Nanobody design against a fungal YCII-related domain

The surface the nanobody covered was a helical stretch of the target and a neighbouring loop, presenting a mix of hydrophobic side chains, small residues and accessible backbone. The target was a YCII-related domain-containing protein from Sordariomycetes. All structures and outcomes here came from a structural model, and are plausible predictions that no experiment has checked.

Target sequence: MPGQNDFLVQIPDQENALQKRMANIGAHLAHNKPLLEQGTLILSGPTLTRHPDTPAEGLSITGSVLILRTGTEEEVRRMLAKDPLAKVGVWNMDRVTVTPYRCGLWRPY

Starting nanobody: EVQLVESGGGLVQAGGSLRLSCVASGIGADINRAAWYRQPPGNERDWVATIIYAATYYADSVKGRFTVSRDNAKNTLYLQMNSLEPEDTATYYCWDLKRVIWGQGTLVTVSS

In silico complex, binder last:
């Protein structure tokens, strides 16, 4: 479609953000559910320092990766700013990278 | 599709204990990534605990007193609440993080 572009977004968390992230993960997911259904959000998930060795170890989350389908980088940054993780200071919004991207192959679960 | 039903709420004296249950039912039901929230009377919903598979996370106000756990065979999430205080009075909600759904809630009243 003309006027629709993909963007790869990488967002580090602030230091010591894990507790606050877990407190707000429900709101974050609720915020993104309609974006996923609309096709604006293509993919989202946390980044880790490592994969856990056991389920009980938990996730060593360092931030988030998203793929957004919209018109411009400015629109992407406005969308990110409305996310609960941005609003409550989990995401380090000063270190967001937004890269023009083209989805080639992917396999949904 | 998948539905969540909370139960186990009721009236309990301060210092007492109560165990809440949240049963996930429906085709493909599981309860691997879930959270407990609570809404005190007249107040906003507050986060209580999150469980992601076996990893658990707690709000500071309940840490050491509350324990979240899962029974995969029963598709059931539990919240064990010990050393209850009047401030714990609230409607407790189970939230399925995978599907972004929650139940109708179960009321816990802690009397002094």
């Amino acid at each position: 479609m003309p006027g629709q572009n993909d963007f790869l977004v990488q967002i580090p968390d602030q230091e010591n953000a894990l507790q606050k992230r877990m407190a707000n993960i429900g709101a974050h997911l609720a915020h993104n559910k309609p974006l996923l259904e609309q096709g604006t959000l293509i993919l989202s998930g946390p980044t880790l320092t490592r994969h856990p060795d056991t389920p009980a170890e938990g996730l060593s989350i360092t931030g988030s990766v998203l793929i957004l389908r919209t018109g411009t980088e400015e629109e992407v940054r406005r969308m990110l700013a409305k996310d609960p993780l941005a609003k409550v200071g989990v995401w380090n919004m000063d270190r967001v990278t937004v890269t023009p991207y083209r989805c080639g192959l992917w396999r949904p679960y | 599709e998948v539905q969540l039903v909370e139960s186990g709420g009721g009236l309990v004296q301060a210092g007492g204990s109560l165990r809440l249950s949240c049963v996930a039912s429906g085709i493909g039901a599981d309860i691997n990534r879930a959270a407990w929230y609570r809404q005190p009377p007249g107040n906003e919903r507050d986060w209580v605990a999150t469980i992601i598979y076996a990893a658990t996370y707690y709000a500071d106000s309940v840490k050491g007193r509350f324990t979240v756990s899962r029974d995969n065979a029963k598709n059931t999430l539990y919240l064990q609440m010990n050393s209850l205080e009047p401030e714990d009075t609230a409607t407790y909600y189970c939230w399925d993080l995978k599907r972004v759904i929650w139940g109708q809630g179960t009321l816990v009243t802690v009397s002094s």

Numbering runs sequentially along each chain, without an antibody scheme. In the starting model, the binder's framework and CDR2 gathered around target Q19, M22 and A23, with framework W47 lying against all of them and Y37 hydrogen bonding to the A23 backbone. CDR2 also reached the target loop from P55 to L59, while CDR3 covered the helix from I25 to K33. Every mutation was in the binder, and each design was compared with the baseline, the best design up to that point.

The first design, A54→L and A55→I in CDR2, ranked far worse. Binder A54 had rested on target P55 and A56, and A55 had made a backbone hydrogen bond with that proline. The model could no longer place the binder reliably, perhaps because such a close approach left little room for branched side chains.

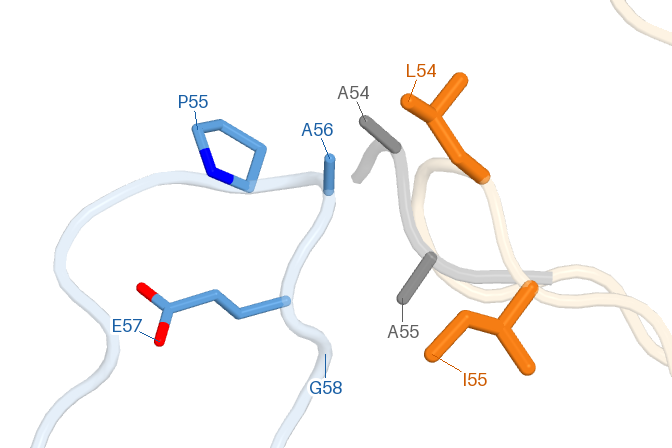
A54→L and A55→I near target P55 and A56, with old side chains gray, new ones orange and target residues blue. Here and below, any dashes link polar atoms that lie close in one sampled model; the text goes by what most predictions agree on, which may be fewer bonds.

Combining T50→I and Y53→F in CDR2 with L97→V in CDR3 gave a large predicted loss. Binder T50 had hydrogen bonded to the backbone of target M22, L97 had lain against target I25 and L29, and Y53 had no regular partner. Isoleucine lacks threonine's hydroxyl and valine has less reach than leucine, but without a dependable pose neither could be singled out.

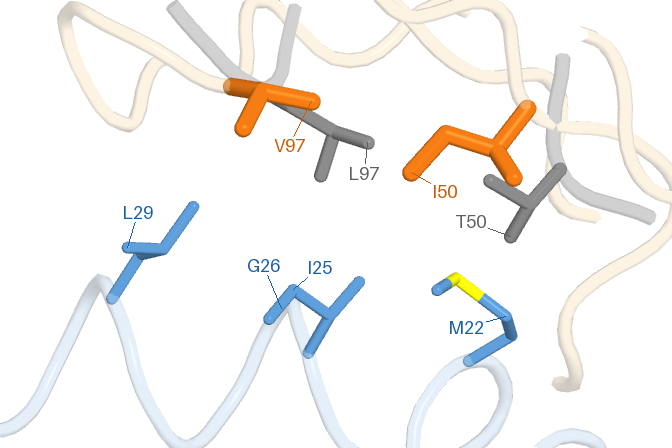
T50→I and L97→V with target M22, I25, G26 and L29.

With A55→S, T56→L and L97→I, the design ranked much worse and its placement was uncertain. Binder T56 had made no lasting contact, and serine could in principle have kept the backbone bond to target P55. Isoleucine branches closer to the main chain than leucine and may have fitted target I25 and L29 less well.

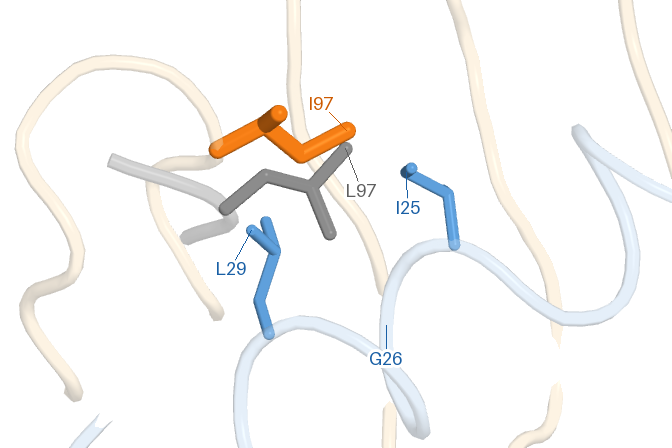
L97→I beside target I25, G26 and L29.

T50→W with A55→W produced a large predicted loss. Both binder residues had been small and hydrogen bonded to the target's main chain, at M22 and P55 respectively. No convincing complex formed, and crowding by the indole rings was a likely reason.

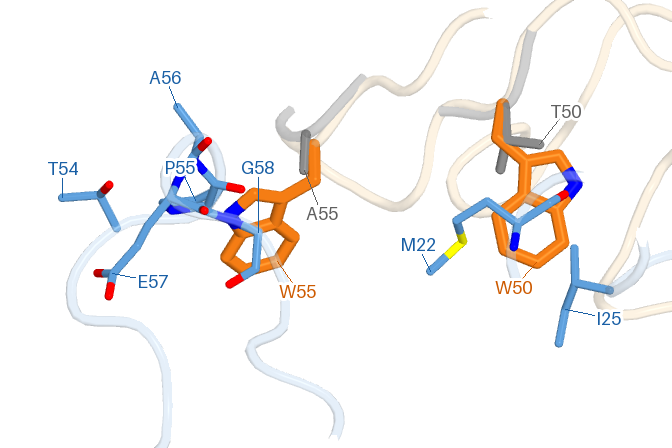
T50→W and A55→W near target M22, I25 and P55.

The next design carried A55→I, Y58→T, W95→Y and V100→M, and ranked worse. These changes touched the whole site: binder A55 and Y58 had bonded through their backbones to target P55 and Q19, W95 had covered target G26, and V100 had met target L29, A30 and K33. The new pose was too uncertain to show which mattered.

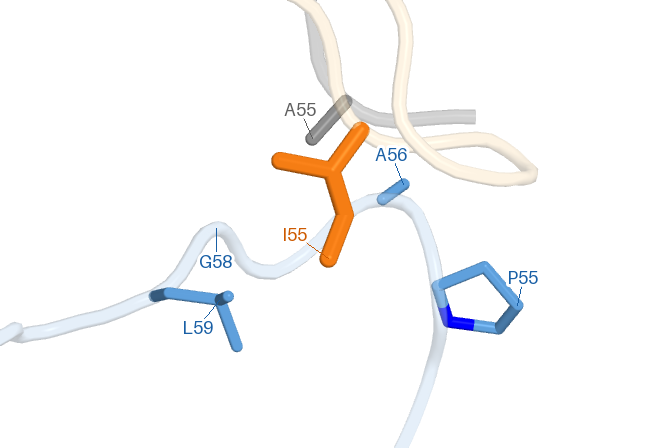
A55→I beside target P55, A56, G58 and L59.

A54→S and L97→Y together gave a predicted loss. The tyrosine still lay on target I25 and L29, while the serine kept target A56 but left P55. Binder Y37 gained a bond to the target G26 backbone, Y53 reached target P55, and W95 reached target L29. However, the T50 and A55 hydrogen bonds disappeared, as did I52's contact with target M22. The new contacts apparently did not compensate for the loosened hold of CDR2.

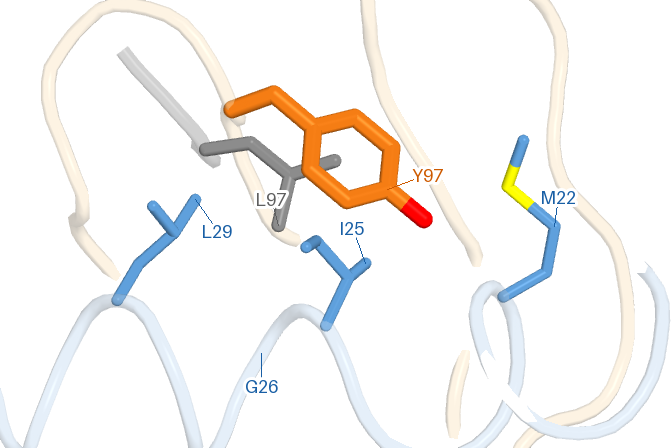
L97→Y with target M22, I25, G26 and L29.

I52→R, Y57→I and R99→S ranked far below the baseline, with no trustworthy pose. Binder I52 and Y57 had both leaned on target M22, and Y57 had also covered target L18 and bonded to the L59 backbone. Putting a charge there while removing the phenol probably suited this greasy patch poorly. R99 had bonded to target K33 through its backbone, which serine could also offer.

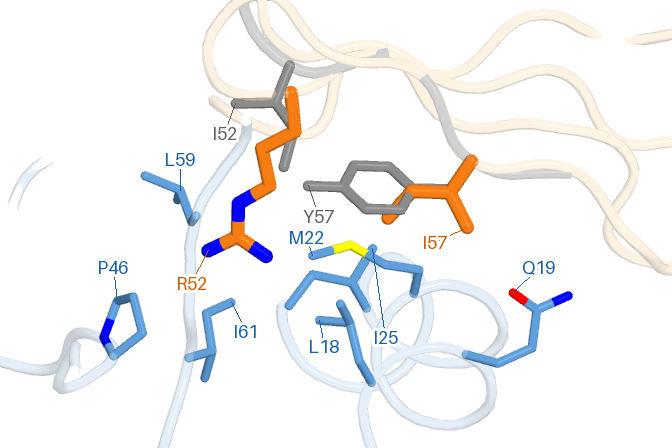
I52→R and Y57→I near target L18, M22 and L59.

A design with T50→L, Y53→T, Y57→E and Y58→L also showed a large predicted loss, and the model did not settle on a complex. Leucine removed the hydroxyl beside the target M22 backbone, and glutamate put a carboxylate where an aromatic ring had covered target L18 and M22. Either could have been costly, as could the accompanying changes.

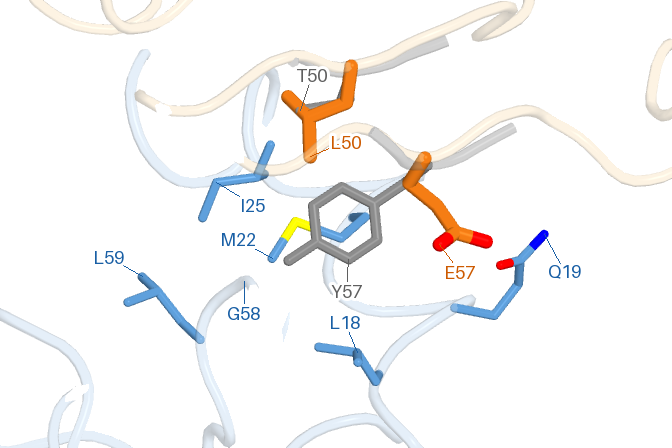
T50→L and Y57→E near target L18, M22 and L59.

A55→E, Y57→V, Y58→V and V100→F ranked worse. The binder shifted, so that E55 lay against target L18, M22 and G58 instead of bonding to P55. V57 met target Q19 and M22 but lost L18 and the L59 bond, V58 let go of target Q19, and F100 kept target L29 and K33 but not A30. Although binder T50 now rested on M22, W47 lost target Q19 and M22, and Y37 lost its bond to A23. The shift seemed to cost the framework much of its grip.

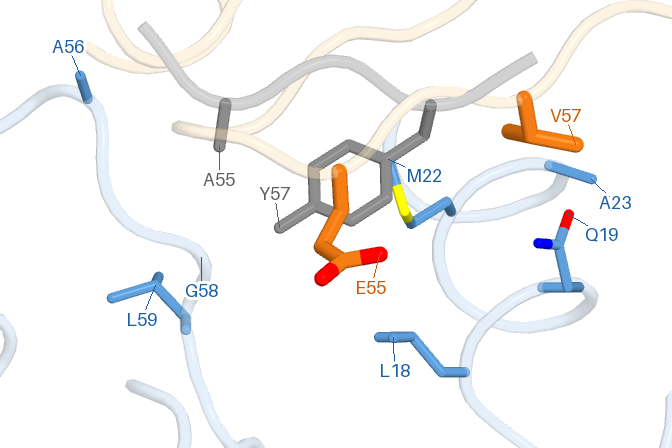
A55→E and Y57→V with target L18, Q19, M22 and G58.

D30→G in CDR1, together with A55→G, Y58→V and V100→L, gave a predicted gain and became the baseline. Binder position 30 stayed out of contact, and V58 kept the backbone bond to target Q19, which evidently did not require tyrosine. L100 lay on target A30 and K33, without L29. G55 only grazed target P55, A54 withdrew from the target loop, and R99 lost its bond to K33. Meanwhile binder Y53 settled against target M22, P46 and L59. Glycine's flexibility may have let CDR2 bring this ring into use, though no mutation was tested alone.

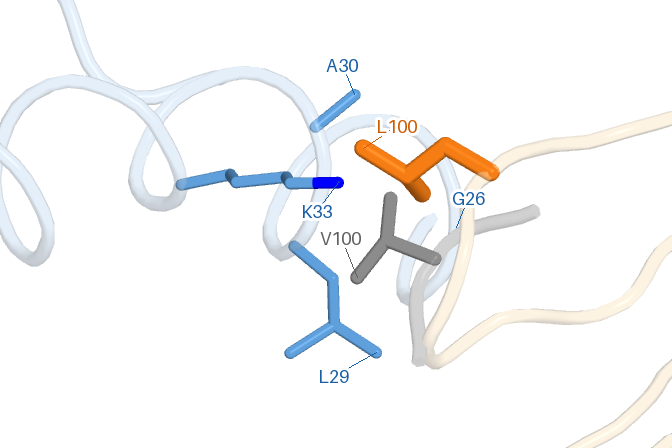
V100→L with target G26, L29, A30 and K33.

I52→T with Y53→K ranked far worse and left the pose unresolved. Binder I52 had rested on target M22, and Y53 on target M22, P46, L59 and I61. These partners are all nonpolar, so a hydroxyl and a charged amine were probably poor replacements.

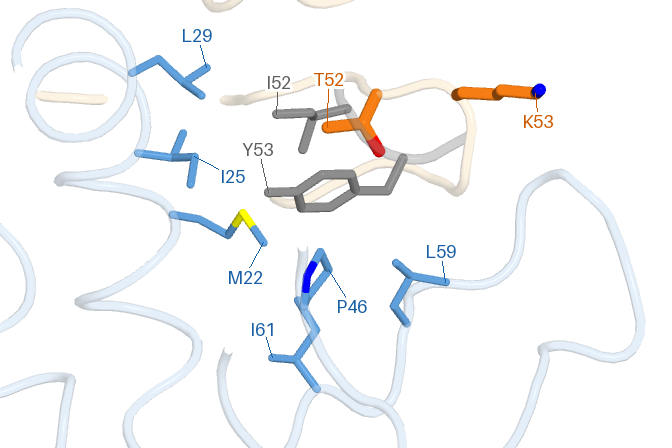
I52→T and Y53→K near target M22, P46, L59 and I61.

A54→G and T56→K ranked better and were carried forward. Where the alanine had just brushed target P55, the glycine skimmed the target loop from P55 to G58, and binder L100 picked up target L29. K56, like the threonine before it, had no steady partner. A second glycine may have helped CDR2 follow the surface, but these light contacts explained the gain only partly.

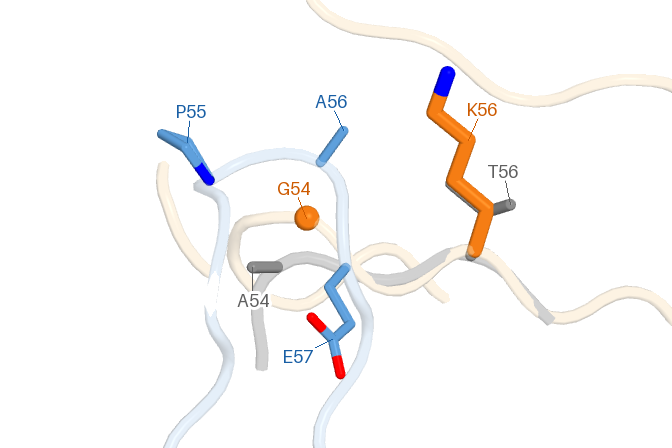
A54→G and T56→K near target P55, A56 and E57.

G54→L, G55→K, Y57→N and L97→P brought a large predicted loss, with no reliable placement. Both binder glycines had passed close to the target loop, and asparagine could hardly cover target L18 and M22 as tyrosine had. Proline also constrained CDR3 where leucine had lightly touched target I25, G26 and L29.

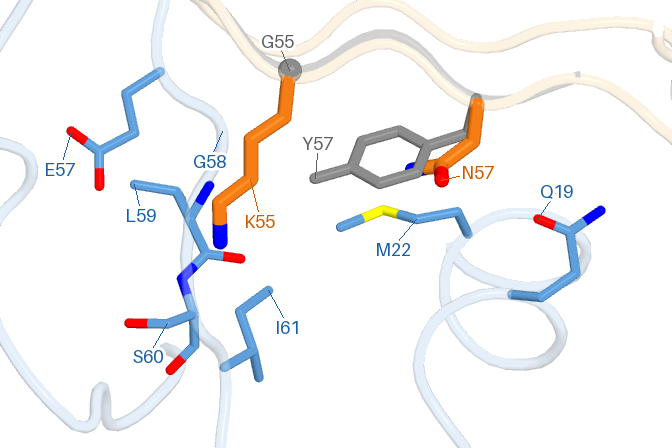
G55→K and Y57→N near target M22, E57, G58 and L59.

The combination T50→D, G54→L, V58→P and L100→T ranked much worse, again without a credible complex. Aspartate brought charge against target M22, leucine added bulk by the target loop, and threonine offered less hydrocarbon to target L29 and K33. Proline has no amide hydrogen and restricts the main chain, which may have disturbed the backbone bond to target Q19.

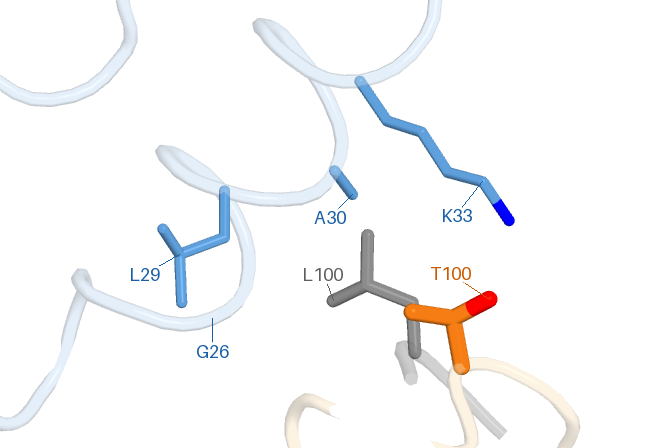
L100→T with target G26, L29, A30 and K33.

For G55→H, Y57→F, L97→S and L100→M, the predicted loss was large and the pose indeterminate. Phenylalanine and methionine were conservative replacements at the contacts with target M22 and L29. Histidine added a ring beside target G58, however, and serine removed hydrophobic cover near target I25. Nothing could be concluded about the tyrosine hydroxyl alone.

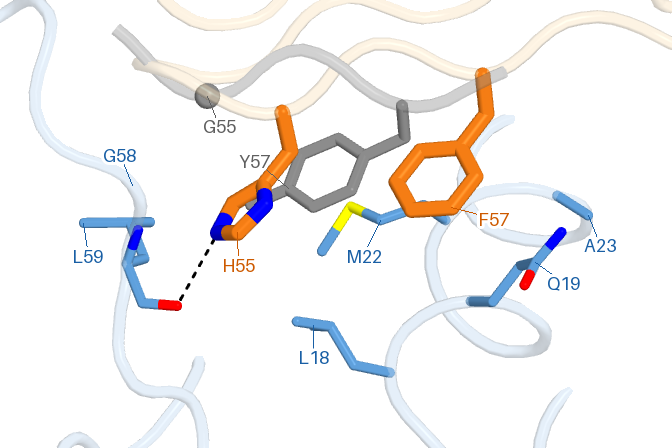
G55→H and Y57→F near target L18, M22, G58 and L59.

R33→M in CDR1, I52→V and K98→I in CDR3 ranked better, making a new baseline. Binder M33 lightly touched target I25 as well as L29, which the arginine had grazed. V52 kept target M22 but gave up I25, and position 98 remained without steady contact. Removing a charge beside the hydrophobic helix face may have helped, but the contacts changed too little to say.

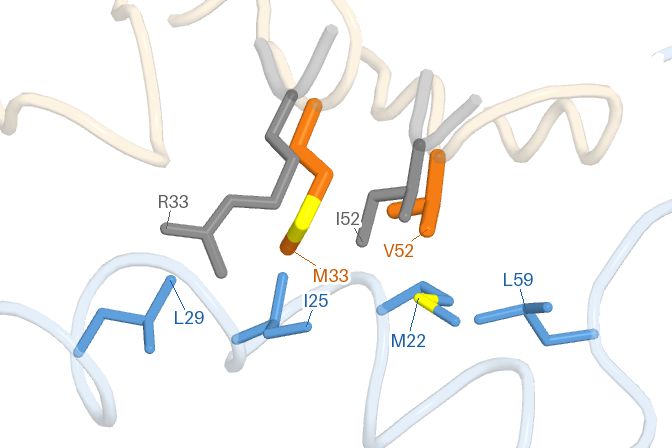
R33→M and I52→V with target M22, I25, L29 and L59.

T50→I, G54→S, A59→P and L97→Y ranked far worse, and the binder found no well-defined position. The design removed the hydroxyl at target M22, added a side chain by the target loop, stiffened the chain near target Q19, and enlarged the residue facing target I25 and L29. Tyrosine at 97 had been accommodated in an earlier pose, so its bulk alone was an unlikely explanation.

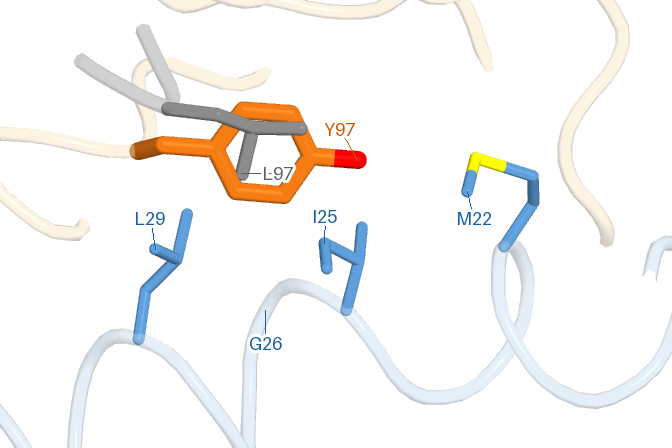
L97→Y beside target M22, I25, G26 and L29.

A large predicted loss followed G55→K, V58→H and L97→I. Binder G55 had skirted target E57 and G58, so lysine might have paired with the glutamate, but no dependable pose emerged to support that. V58's backbone bond to target Q19 and L97's light contact with the helix gave little clue to the cause.

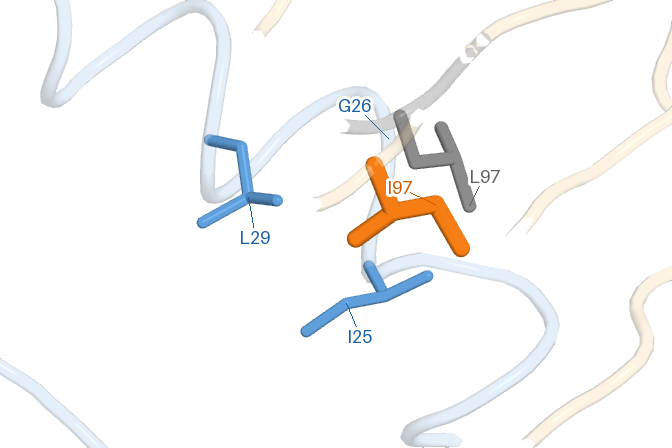
L97→I with target I25, G26 and L29.

V52→I, G54→A, G55→A and V58→Y, all returns to starting residues, ranked far worse. Binder I52 now only grazed target M22, while A54 pressed on target P55 and A55 brushed the same loop. Y58 kept the bond to target Q19. Binder D60 also bonded to Q19, and L97 and L100 gained target I25 and A30, though W95 lost A30. The contacts did not explain so large a drop, but it supported the smaller CDR2 residues as a group.

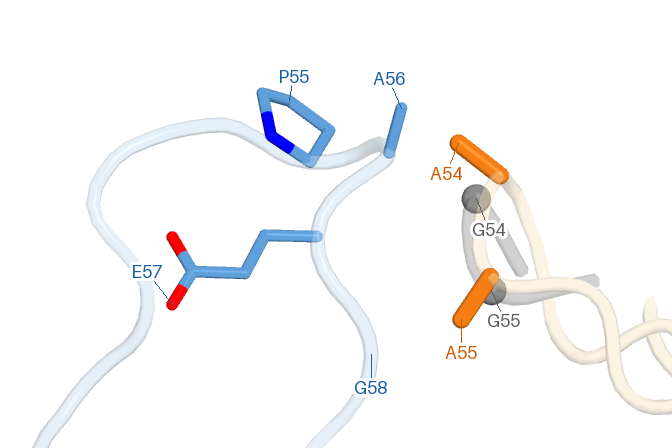
G54→A and G55→A beside target P55, A56, E57 and G58.

The best design overall was therefore the baseline established by R33→M, I52→V and K98→I, which also carried D30→G, A54→G, A55→G, T56→K, Y58→V and V100→L. It ranked far better than the start, and its interface was predicted with confidence.

Final nanobody: EVQLVESGGGLVQAGGSLRLSCVASGIGAGINMAAWYRQPPGNERDWVATIVYGGKYVADSVKGRFTVSRDNAKNTLYLQMNSLEPEDTATYYCWDLIRLIWGQGTLVTVSS

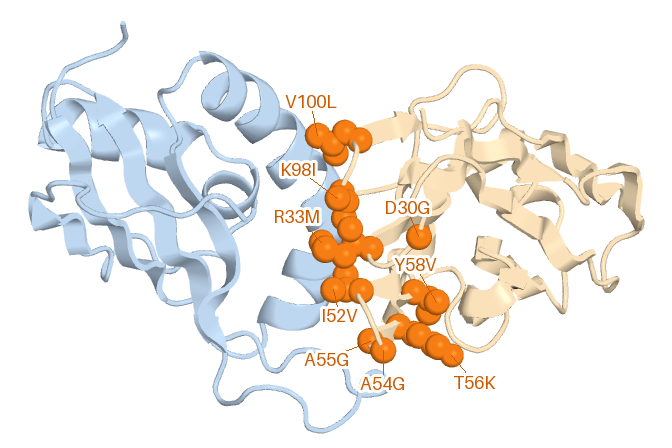
The final complex, with the target pale blue, the binder pale orange and side chains that differ from the start as orange spheres.

The predictions favored a hydrophobic collar around target M22, formed by binder W47, V52 and Y57, with the small polar T50 bonding to the M22 backbone. Aromatic rings at binder 53 and 57 covered target L59 and L18, and position 58 needed a backbone able to bond to target Q19, for which valine sufficed. Along the helix, the model favored W95 over target G26 and A30, leucine at 100 against target L29 and K33, and leucine retained at 97. Beside the target loop, it preferred glycines at binder 54 and 55. Because mutations always came in groups, the cautions are inferences: avoid bulk at 54 and 55, charge against the M22 patch, and replacement of T50 or L97, which occurred only in designs that ranked worse.